Q: The target is a DUF4355 domain-containing protein from Lachnospiraceae, with this sequence: MITMEDNKNLEGQVQQNQEPENKPEEHEMTLEEAQTLLAQERAKNAKLQNDYNKTSSEAANYRKQLKAKQTAEEQEAEAKREAEEAKERHTKELEEKLAKIDAQKRYMAIGMSEEMAEEAATAELAGESDKVTELYKKFNNASIKAAQAEWQKSRPPVNAGQGEDGKEDPFLKGFNG

The starting design is a 65-residue minibinder: SEEELLKLLAFMIGKIAKMIEENGKTDSSKELIGIAYESLANLKEMGLITPKQAEIAQKALDKLS

Predicted starting complex, target first:
Amino acid sequence: MITMEDNKNLEGQVQQNQEPENKPEEHEMTLEEAQTLLAQERAKNAKLQNDYNKTSSEAANYRKQLKAKQTAEEQEAEAKREAEEAKERHTKELEEKLAKIDAQKRYMAIGMSEEMAEEAATAELAGESDKVTELYKKFNNASIKAAQAEWQKSRPPVNAGQGEDGKEDPFLKGFNG
Amino acid sequence: SEEELLKLLAFMIGKIAKMIEENGKTDSSKELIGIAYESLANLKEMGLITPKQAEIAQKALDKLS
Repeated sequence: MITMEDNKNLEGQVQQNQEPENKPEEHEMTLEEAQTLLAQERAKNAKLQNDYNKTSSEAANYRKQLKAKQTAEEQEAEAKREAEEAKERHTKELEEKLAKIDAQKRYMAIGMSEEMAEEAATAELAGESDKVTELYKKFNNASIKAAQAEWQKSRPPVNAGQGEDGKEDPFLKGFNG
Repeated sequence: SEEELLKLLAFMIGKIAKMIEENGKTDSSKELIGIAYESLANLKEMGLITPKQAEIAQKALDKLS
């Protein structure tokens, strides 16, 4: 801050030194010299005030330009971040869809209907172990009931007690499922 | 069918093992163990599982219990 901006008015008309009226040339300060110095100080103050106003206006303009650049850079950075996040969300959605399709295929392979297999796959991917267990129970009960009904109407399979150990043990392959 | 019931039993045993490995024994894993034992018993009664397969399933379920 320029301290010379203080408005100390020195009115040359009010400053009556007890000067000799007819000796304007040799005393330390005449009324004319005092008025000249006052005018010079007022001119300096006016120039300083004008320079301050100009410099302050230029500084405000530079701050405005700098802020506009920072805002544009921040907007560009945010747009890049948002685009990357959208790409990541899309990739994650595709991965989840593929994981669901894969799980659904596994449940259909054991004989579940497409609808039940989708429900089981959805529950599995959501980590809902209780729901997956209930779907196994429901499917197992229905499968056993159907097999019991068929067994009562017809003879049991002939491999009882004679074990076909040579069957391509799909049972053992299922352990890792 | 016979093949599907055997696959279901094997898949249940595999699922139980994975559940226990990941989360320890839970109410869900214990319930599924019970369902698997019941299925094994029904398959044996209907003659839909060989004695060898039944022994393997029994031992696996006993180990998980």

Where do they meet?

A: The binder's first two helices lie against a helical stretch of the target, covering Y136, F139, N140 and I144, with salt bridges to E124 and K137. Residues numbered above 100 are always the target's, and substitutions are always in the binder. All structures and outcomes here are computed predictions, untested by experiment.

Q: The starting design is the first template. In it, K7 grazes A109 and I110, M19 grazes S129 and T133, and S39 hydrogen-bonds to N140. What's the verdict on K7R/M19V/S39D?

A: Unfavourable, with far weaker predicted binding. No reliable pose emerges. Aspartate may be a poor partner for N140 here, but any of the three substitutions could be responsible.

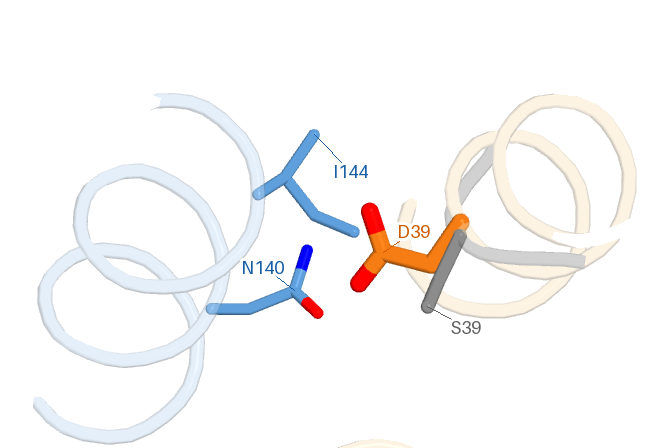
S39D beside target N140 and I144, overlaid on the earlier pose, with the old side chain gray, the new one orange and target residues blue. Throughout, dashed lines are the polar contacts of just the one model drawn; the text counts only contacts that most of the models share.

Q: N42 rests against I144, M19 is at the interface's edge, and loop residue T50 has no regular partner. Does M19Q/N42L/T50V retain, exceed or fall short of the template's binding?

A: It is predicted to fall far short, with no dependable placement on the target. Leucine looks a natural neighbour for I144, but this combination can't show how it would do alone.

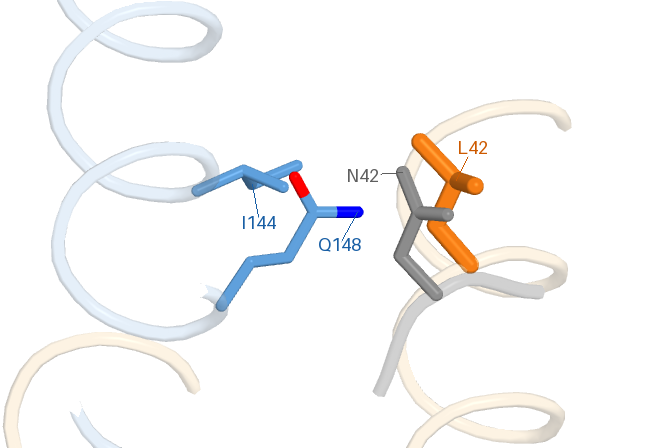
N42L with target I144 and Q148.

Q: L32, on helix 2, sits against T133 and Y136. Would swapping the template for L32V/T50Y be an improvement?

A: No, a large predicted setback, and the pose is uncertain. Valine is shorter and less comfortable in a helix, so it may cover Y136 poorly, though T50Y could also matter.

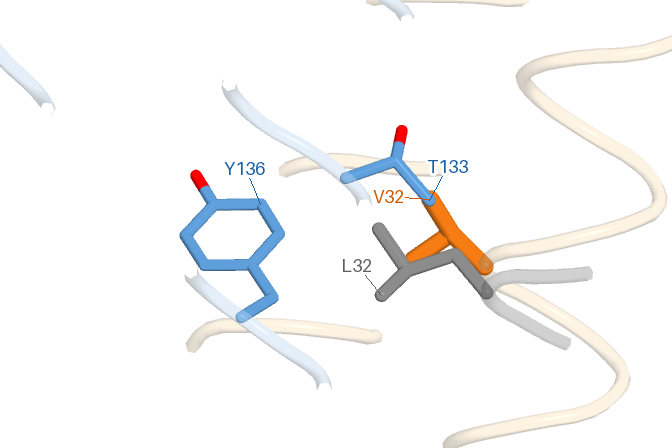
L32V with target T133 and Y136.

Q: K15, on helix 1, forms a salt bridge with E124 and leans on Y136. What does K15R do to binding?

A: It enhances predicted binding and becomes the template. R15 lies against V132 as well as Y136, although the salt bridge is absent. Arginine's longer reach and flat end probably cover this patch better.

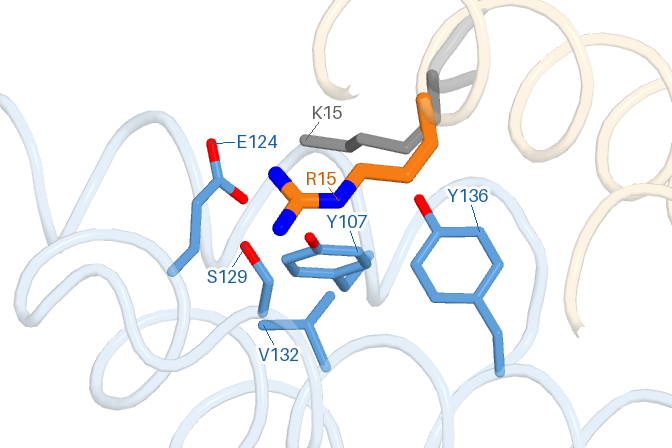
K15R with target Y107, E124, S129, V132 and Y136.

Q: E4 touches I110, S28 hydrogen-bonds to D130, and I35 rests on K137 and N140. How does E4Q/S28A/I35V fare?

A: Favourably: predicted binding improves, and all three carry forward. Q4 and V35 keep the same partners. A28 nestles against S129 and D130, with a backbone hydrogen bond to T133. R15 picks up the E124 salt bridge and M19 meets S129. Smaller side chains may let helix 2 settle closer, but no single substitution can take the credit.

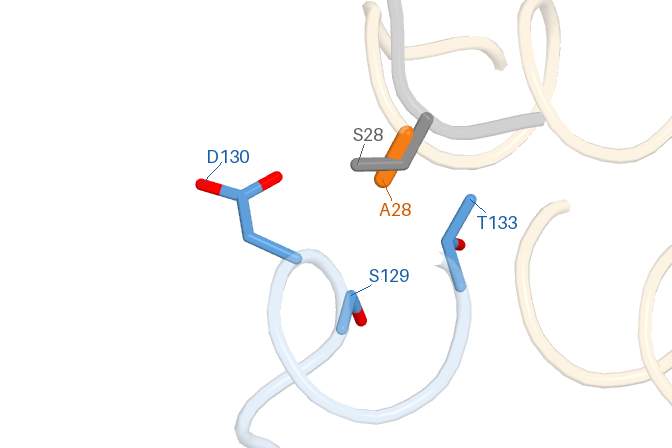
S28A with target S129, D130 and T133.

Q: L5 contacts S143, R15 spans E124, V132 and Y136, and V35 meets K137 and N140. How does L5V/R15N/V35T measure up to the template?

A: It falls well short in the prediction. V5 and T35 keep their partners, but N15 reaches only Y136. Losing arginine's length and charge is the likeliest cause, though the other two may contribute.

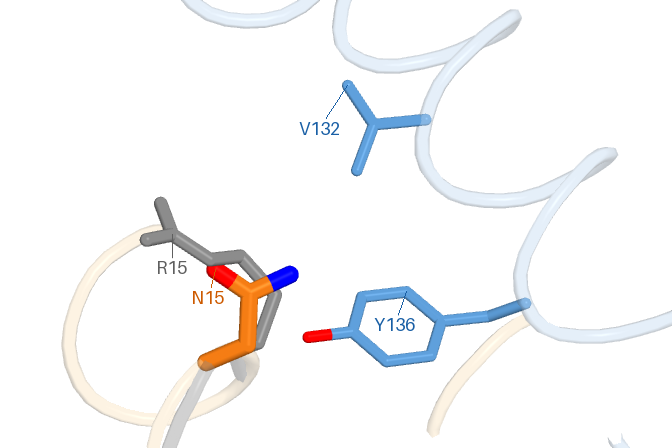
R15N with target V132 and Y136, the old binder overlaid on the new pose.

Q: A28 sits by S129, D130 and T133. Would A28R make a better template?

A: No, it is a predicted setback. R28 forms a salt bridge with D130, and E31 and E45 gain contacts with K137 and W151. However, R15 loses E124 and M19 loses S129. The bulky side chain seems to buy one ion pair by disturbing the fit nearby.

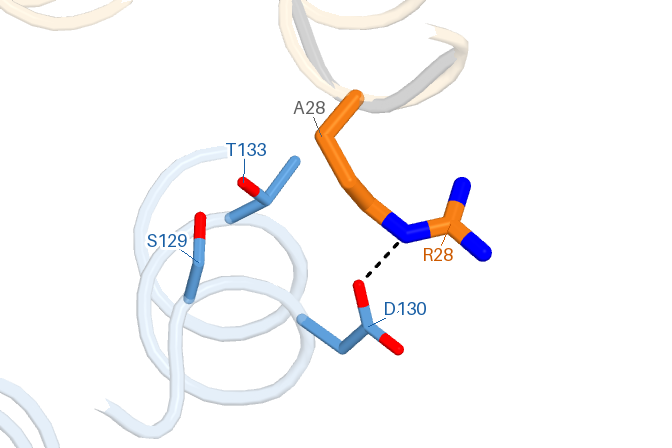
A28R with target S129, D130 and T133, the old binder overlaid on the new pose.

Q: K52 and A60 are on helix 3, and neither holds a consistent contact. What is the effect of K52R/A60L?

A: Predicted binding strengthens, and this is the new template. R52 stays unengaged, while L60 meets F175 in the target's C-terminal tail. L6 and L9 gain F171, L5 gains I144, and the S39 hydrogen bond to N140 disappears. Leucine plausibly completes a hydrophobic surface for the tail's phenylalanines, although it isn't tested apart from K52R.

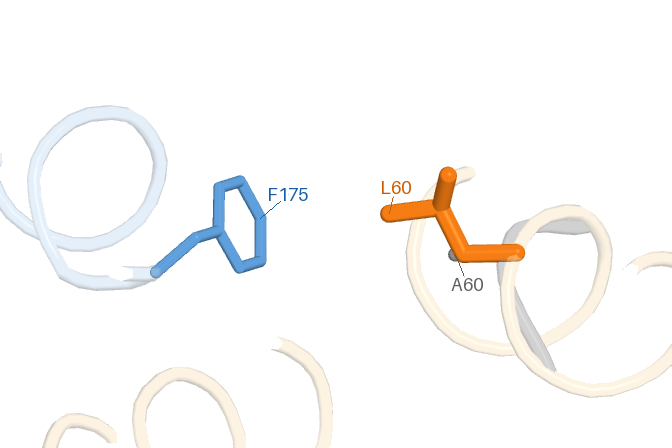
A60L with target F175, the old binder overlaid on the new pose.

Q: A10, on helix 1, lies against F171, G174 and F175. What's the verdict on A10G?

A: Unfavourable, with weaker predicted binding. G10 keeps no stable contact, L6 loses F171, and F11 loses both N176 and its backbone hydrogen bond to G174. Alanine's methyl group probably seats the tail, and glycine may also loosen the helix.

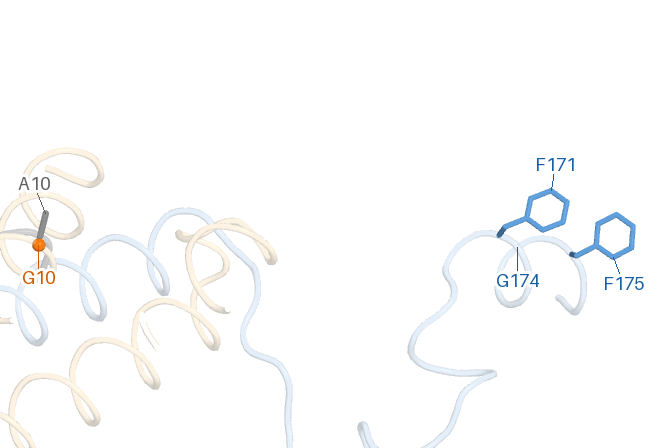
A10G with target F171, G174 and F175.

Q: F11 touches R106, Y107, I110, Y136, N176 and G177, and its backbone bonds to G174. Loop residue I49 has no fixed partner. Does F11M/I49L retain, exceed or fall short of the template's binding?

A: It is predicted to retain it, so the template stays. The pose shifts: M11 keeps R106, Y107 and I110, and L49 remains unengaged. L6 and L9 lose F171, but L8 gains I110 and Y136, and Q4 bonds to the A109 backbone. These gains may offset the losses.

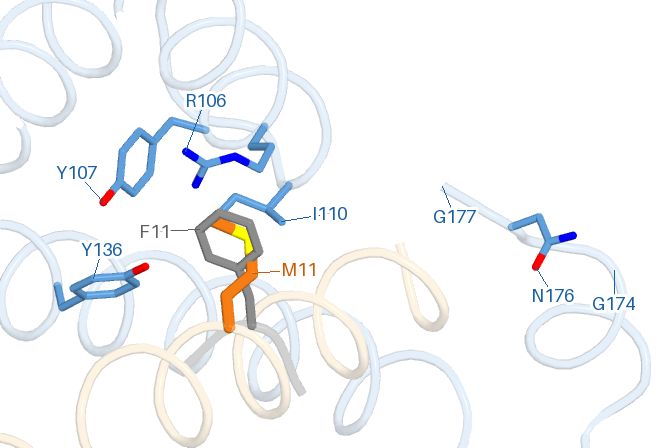
F11M with target R106, Y107, I110, Y136, G174, N176 and G177.

Q: M12 and L32 both press on Y136, and I13 on F175. Would moving to M12Q/I13M/L32I help?

A: No, the predicted setback is severe, with no trustworthy pose. A polar residue and a beta-branched one may spoil the hydrophobic cover of Y136, though I13M can't be excluded.

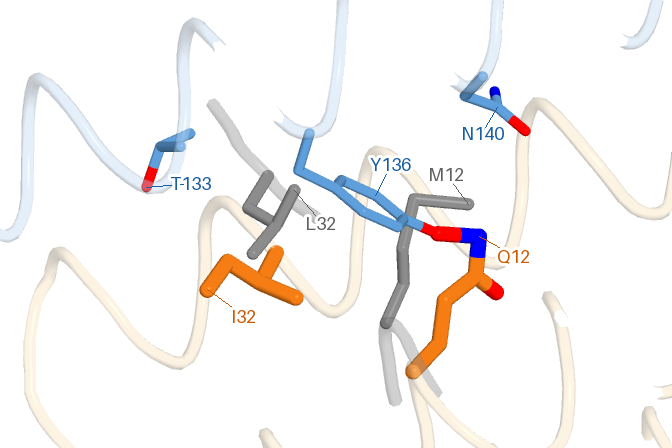
M12Q and L32I with target T133, Y136 and N140.

Q: F11 bridges the target's helices and tail, L60 touches F175, and R52 has no partner. What does F11P/R52N/L60A do?

A: It greatly impairs predicted binding. The pose moves, none of the new residues holds a contact, and L6, L9 and A10 lose F171. Proline probably disrupts helix 1, while L60A removes a support for F175.

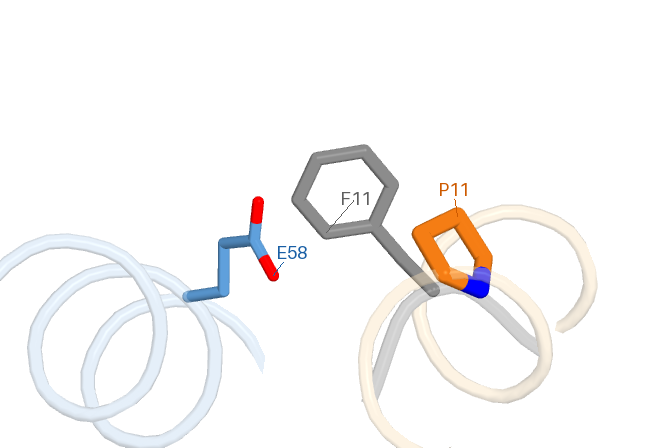
F11P with target E58, the old binder overlaid on the new pose.

Q: K7 brushes I110 and G174, near A10's contacts with the tail. What's the call on K7E/A10G?

A: Unfavourable, with much weaker predicted binding. E7 touches K173, but G10 only skims the tail. F11 loses N176 and the G174 bond, and R15 loses V132. The drop exceeds that for A10G alone, suggesting that the charge reversal adds a cost.

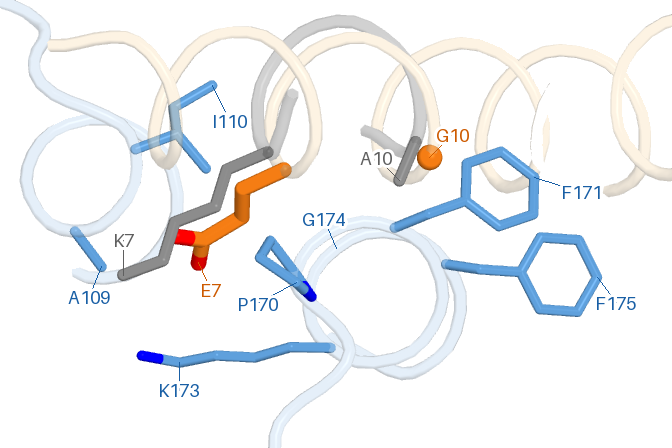
K7E and A10G with target A109, I110, P170, F171, K173, G174 and F175.

Q: Q4 grazes I110 and G111, A10 sits under the tail, and L32 is on Y136. Where does Q4V/A10I/L32R stand against the template?

A: Far short of it in the prediction, without a credible pose. Isoleucine could crowd the tail, and arginine puts a charge into hydrophobic packing, but their effects can't be separated.

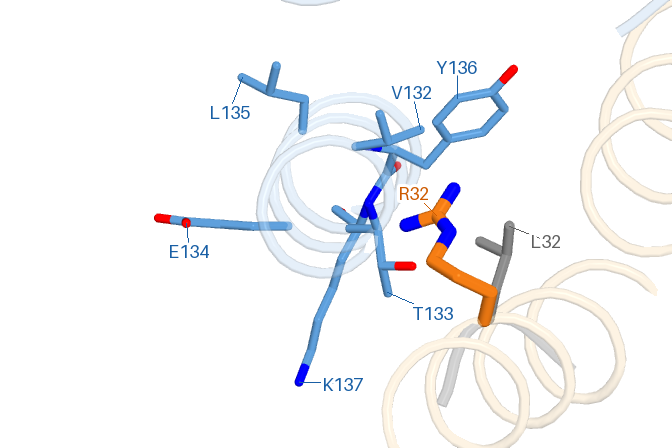
L32R with target residues V132 through K137, overlaid on the earlier pose.

Q: M12 contacts Y136, I56 on helix 3 contacts L172, and loop residue L48 has no lasting partner. Would M12Y/L48Y/I56M be a step up?

A: No, it is a major predicted setback, and the binder finds no convincing position. A rigid ring may not fit where methionine bends against Y136, though the other substitutions could be to blame.

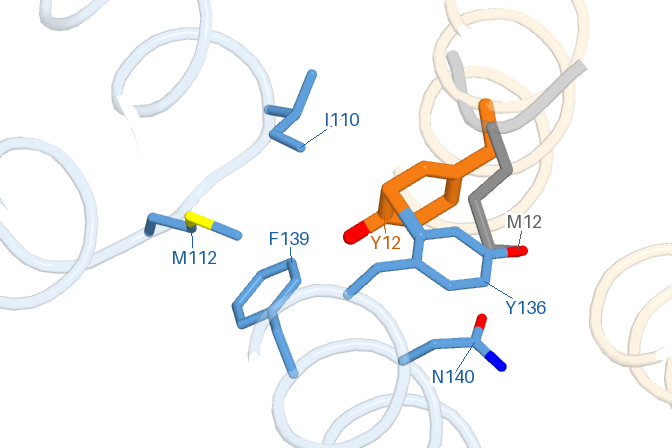
M12Y with target I110, M112, Y136, F139 and N140.

Q: With A10 against the tail and L48 clear of the target, what does A10G/L48K do to binding?

A: It lowers predicted binding. Neither new residue holds a contact, L6 and L9 lose F171, and F11 loses the G174 bond. This resembles A10G alone, so L48K appears to add little.

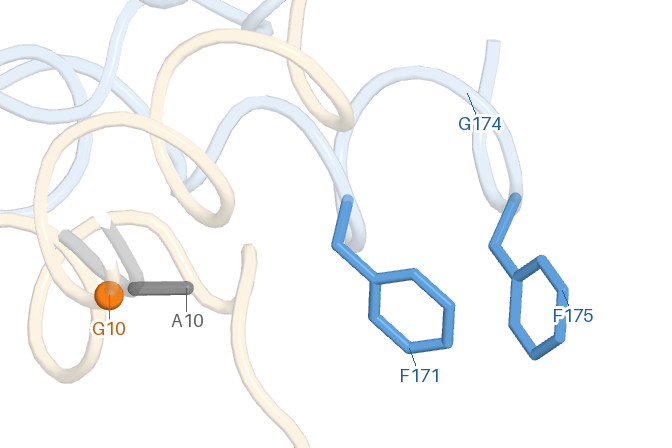
A10G with target F171, G174 and F175.

Q: A10's neighbours include two aromatic rings, F171 and F175. What's the verdict on A10F?

A: Unfavourable: predicted binding weakens. The pose shifts, F10 finds no stable partner, and the same contacts from L6, L9 and F11 vanish. Given the glycine results, the space seems to need a side chain, but only a small one.

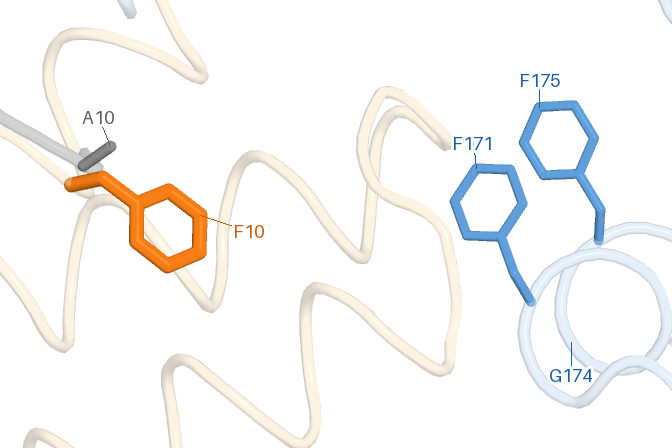
A10F with target F171, G174 and F175.

Q: L6, on helix 1, touches F171. Does L6V keep, beat or trail the template's binding?

A: It is predicted to keep about the same binding, and the template stands. V6 makes no regular contact, L9 loses F171 and I56 loses L172. The contacts don't explain why this costs so little.

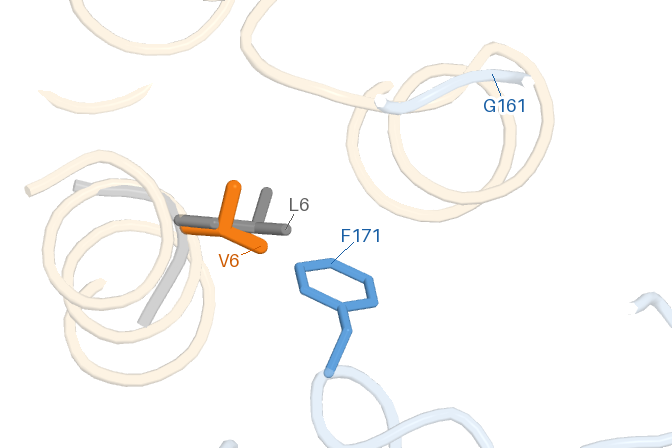
L6V with target G161 and F171.

Q: Which design is best overall, and what does this target want?

A: The best carries E4Q/K15R/S28A/I35V/K52R/A60L. It has a confidently modelled interface and far better predicted binding than the start. Its sequence is: SEEQLLKLLAFMIGRIAKMIEENGKTDASKELIGVAYESLANLKEMGLITPRQAEIAQKLLDKLS

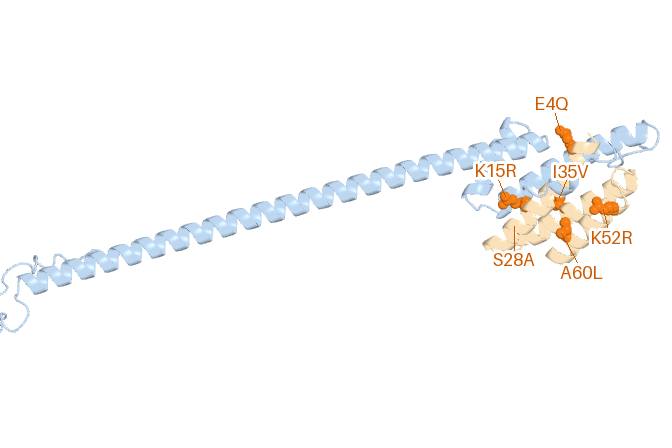
The whole final complex, with the target pale blue, the binder pale orange and side chains that differ from the start as orange spheres.

The predictions favour a binder that holds both the target's helices and its tail. On the helices, they favour arginine at 15 for E124, V132 and Y136, a small residue at 28, and a large hydrophobic one at 11 against Y107 and I110. M12 and L32 cover Y136 and are safest kept, though they are only ever changed alongside other positions. L8, E31, V35, N42 and M46 extend the interface from K137 to W151.

For the tail, they favour alanine at 10, surrounded by hydrophobic L9, I13, I56 and L60 to receive F171, L172 and F175. Position 6 tolerates valine.

They disfavour glycine or bulk at 10 and arginine at 28, even with its salt bridge. On evidence from combined substitutions, they also argue against proline at 11, a short neutral side chain at 15 and a negative charge at 7.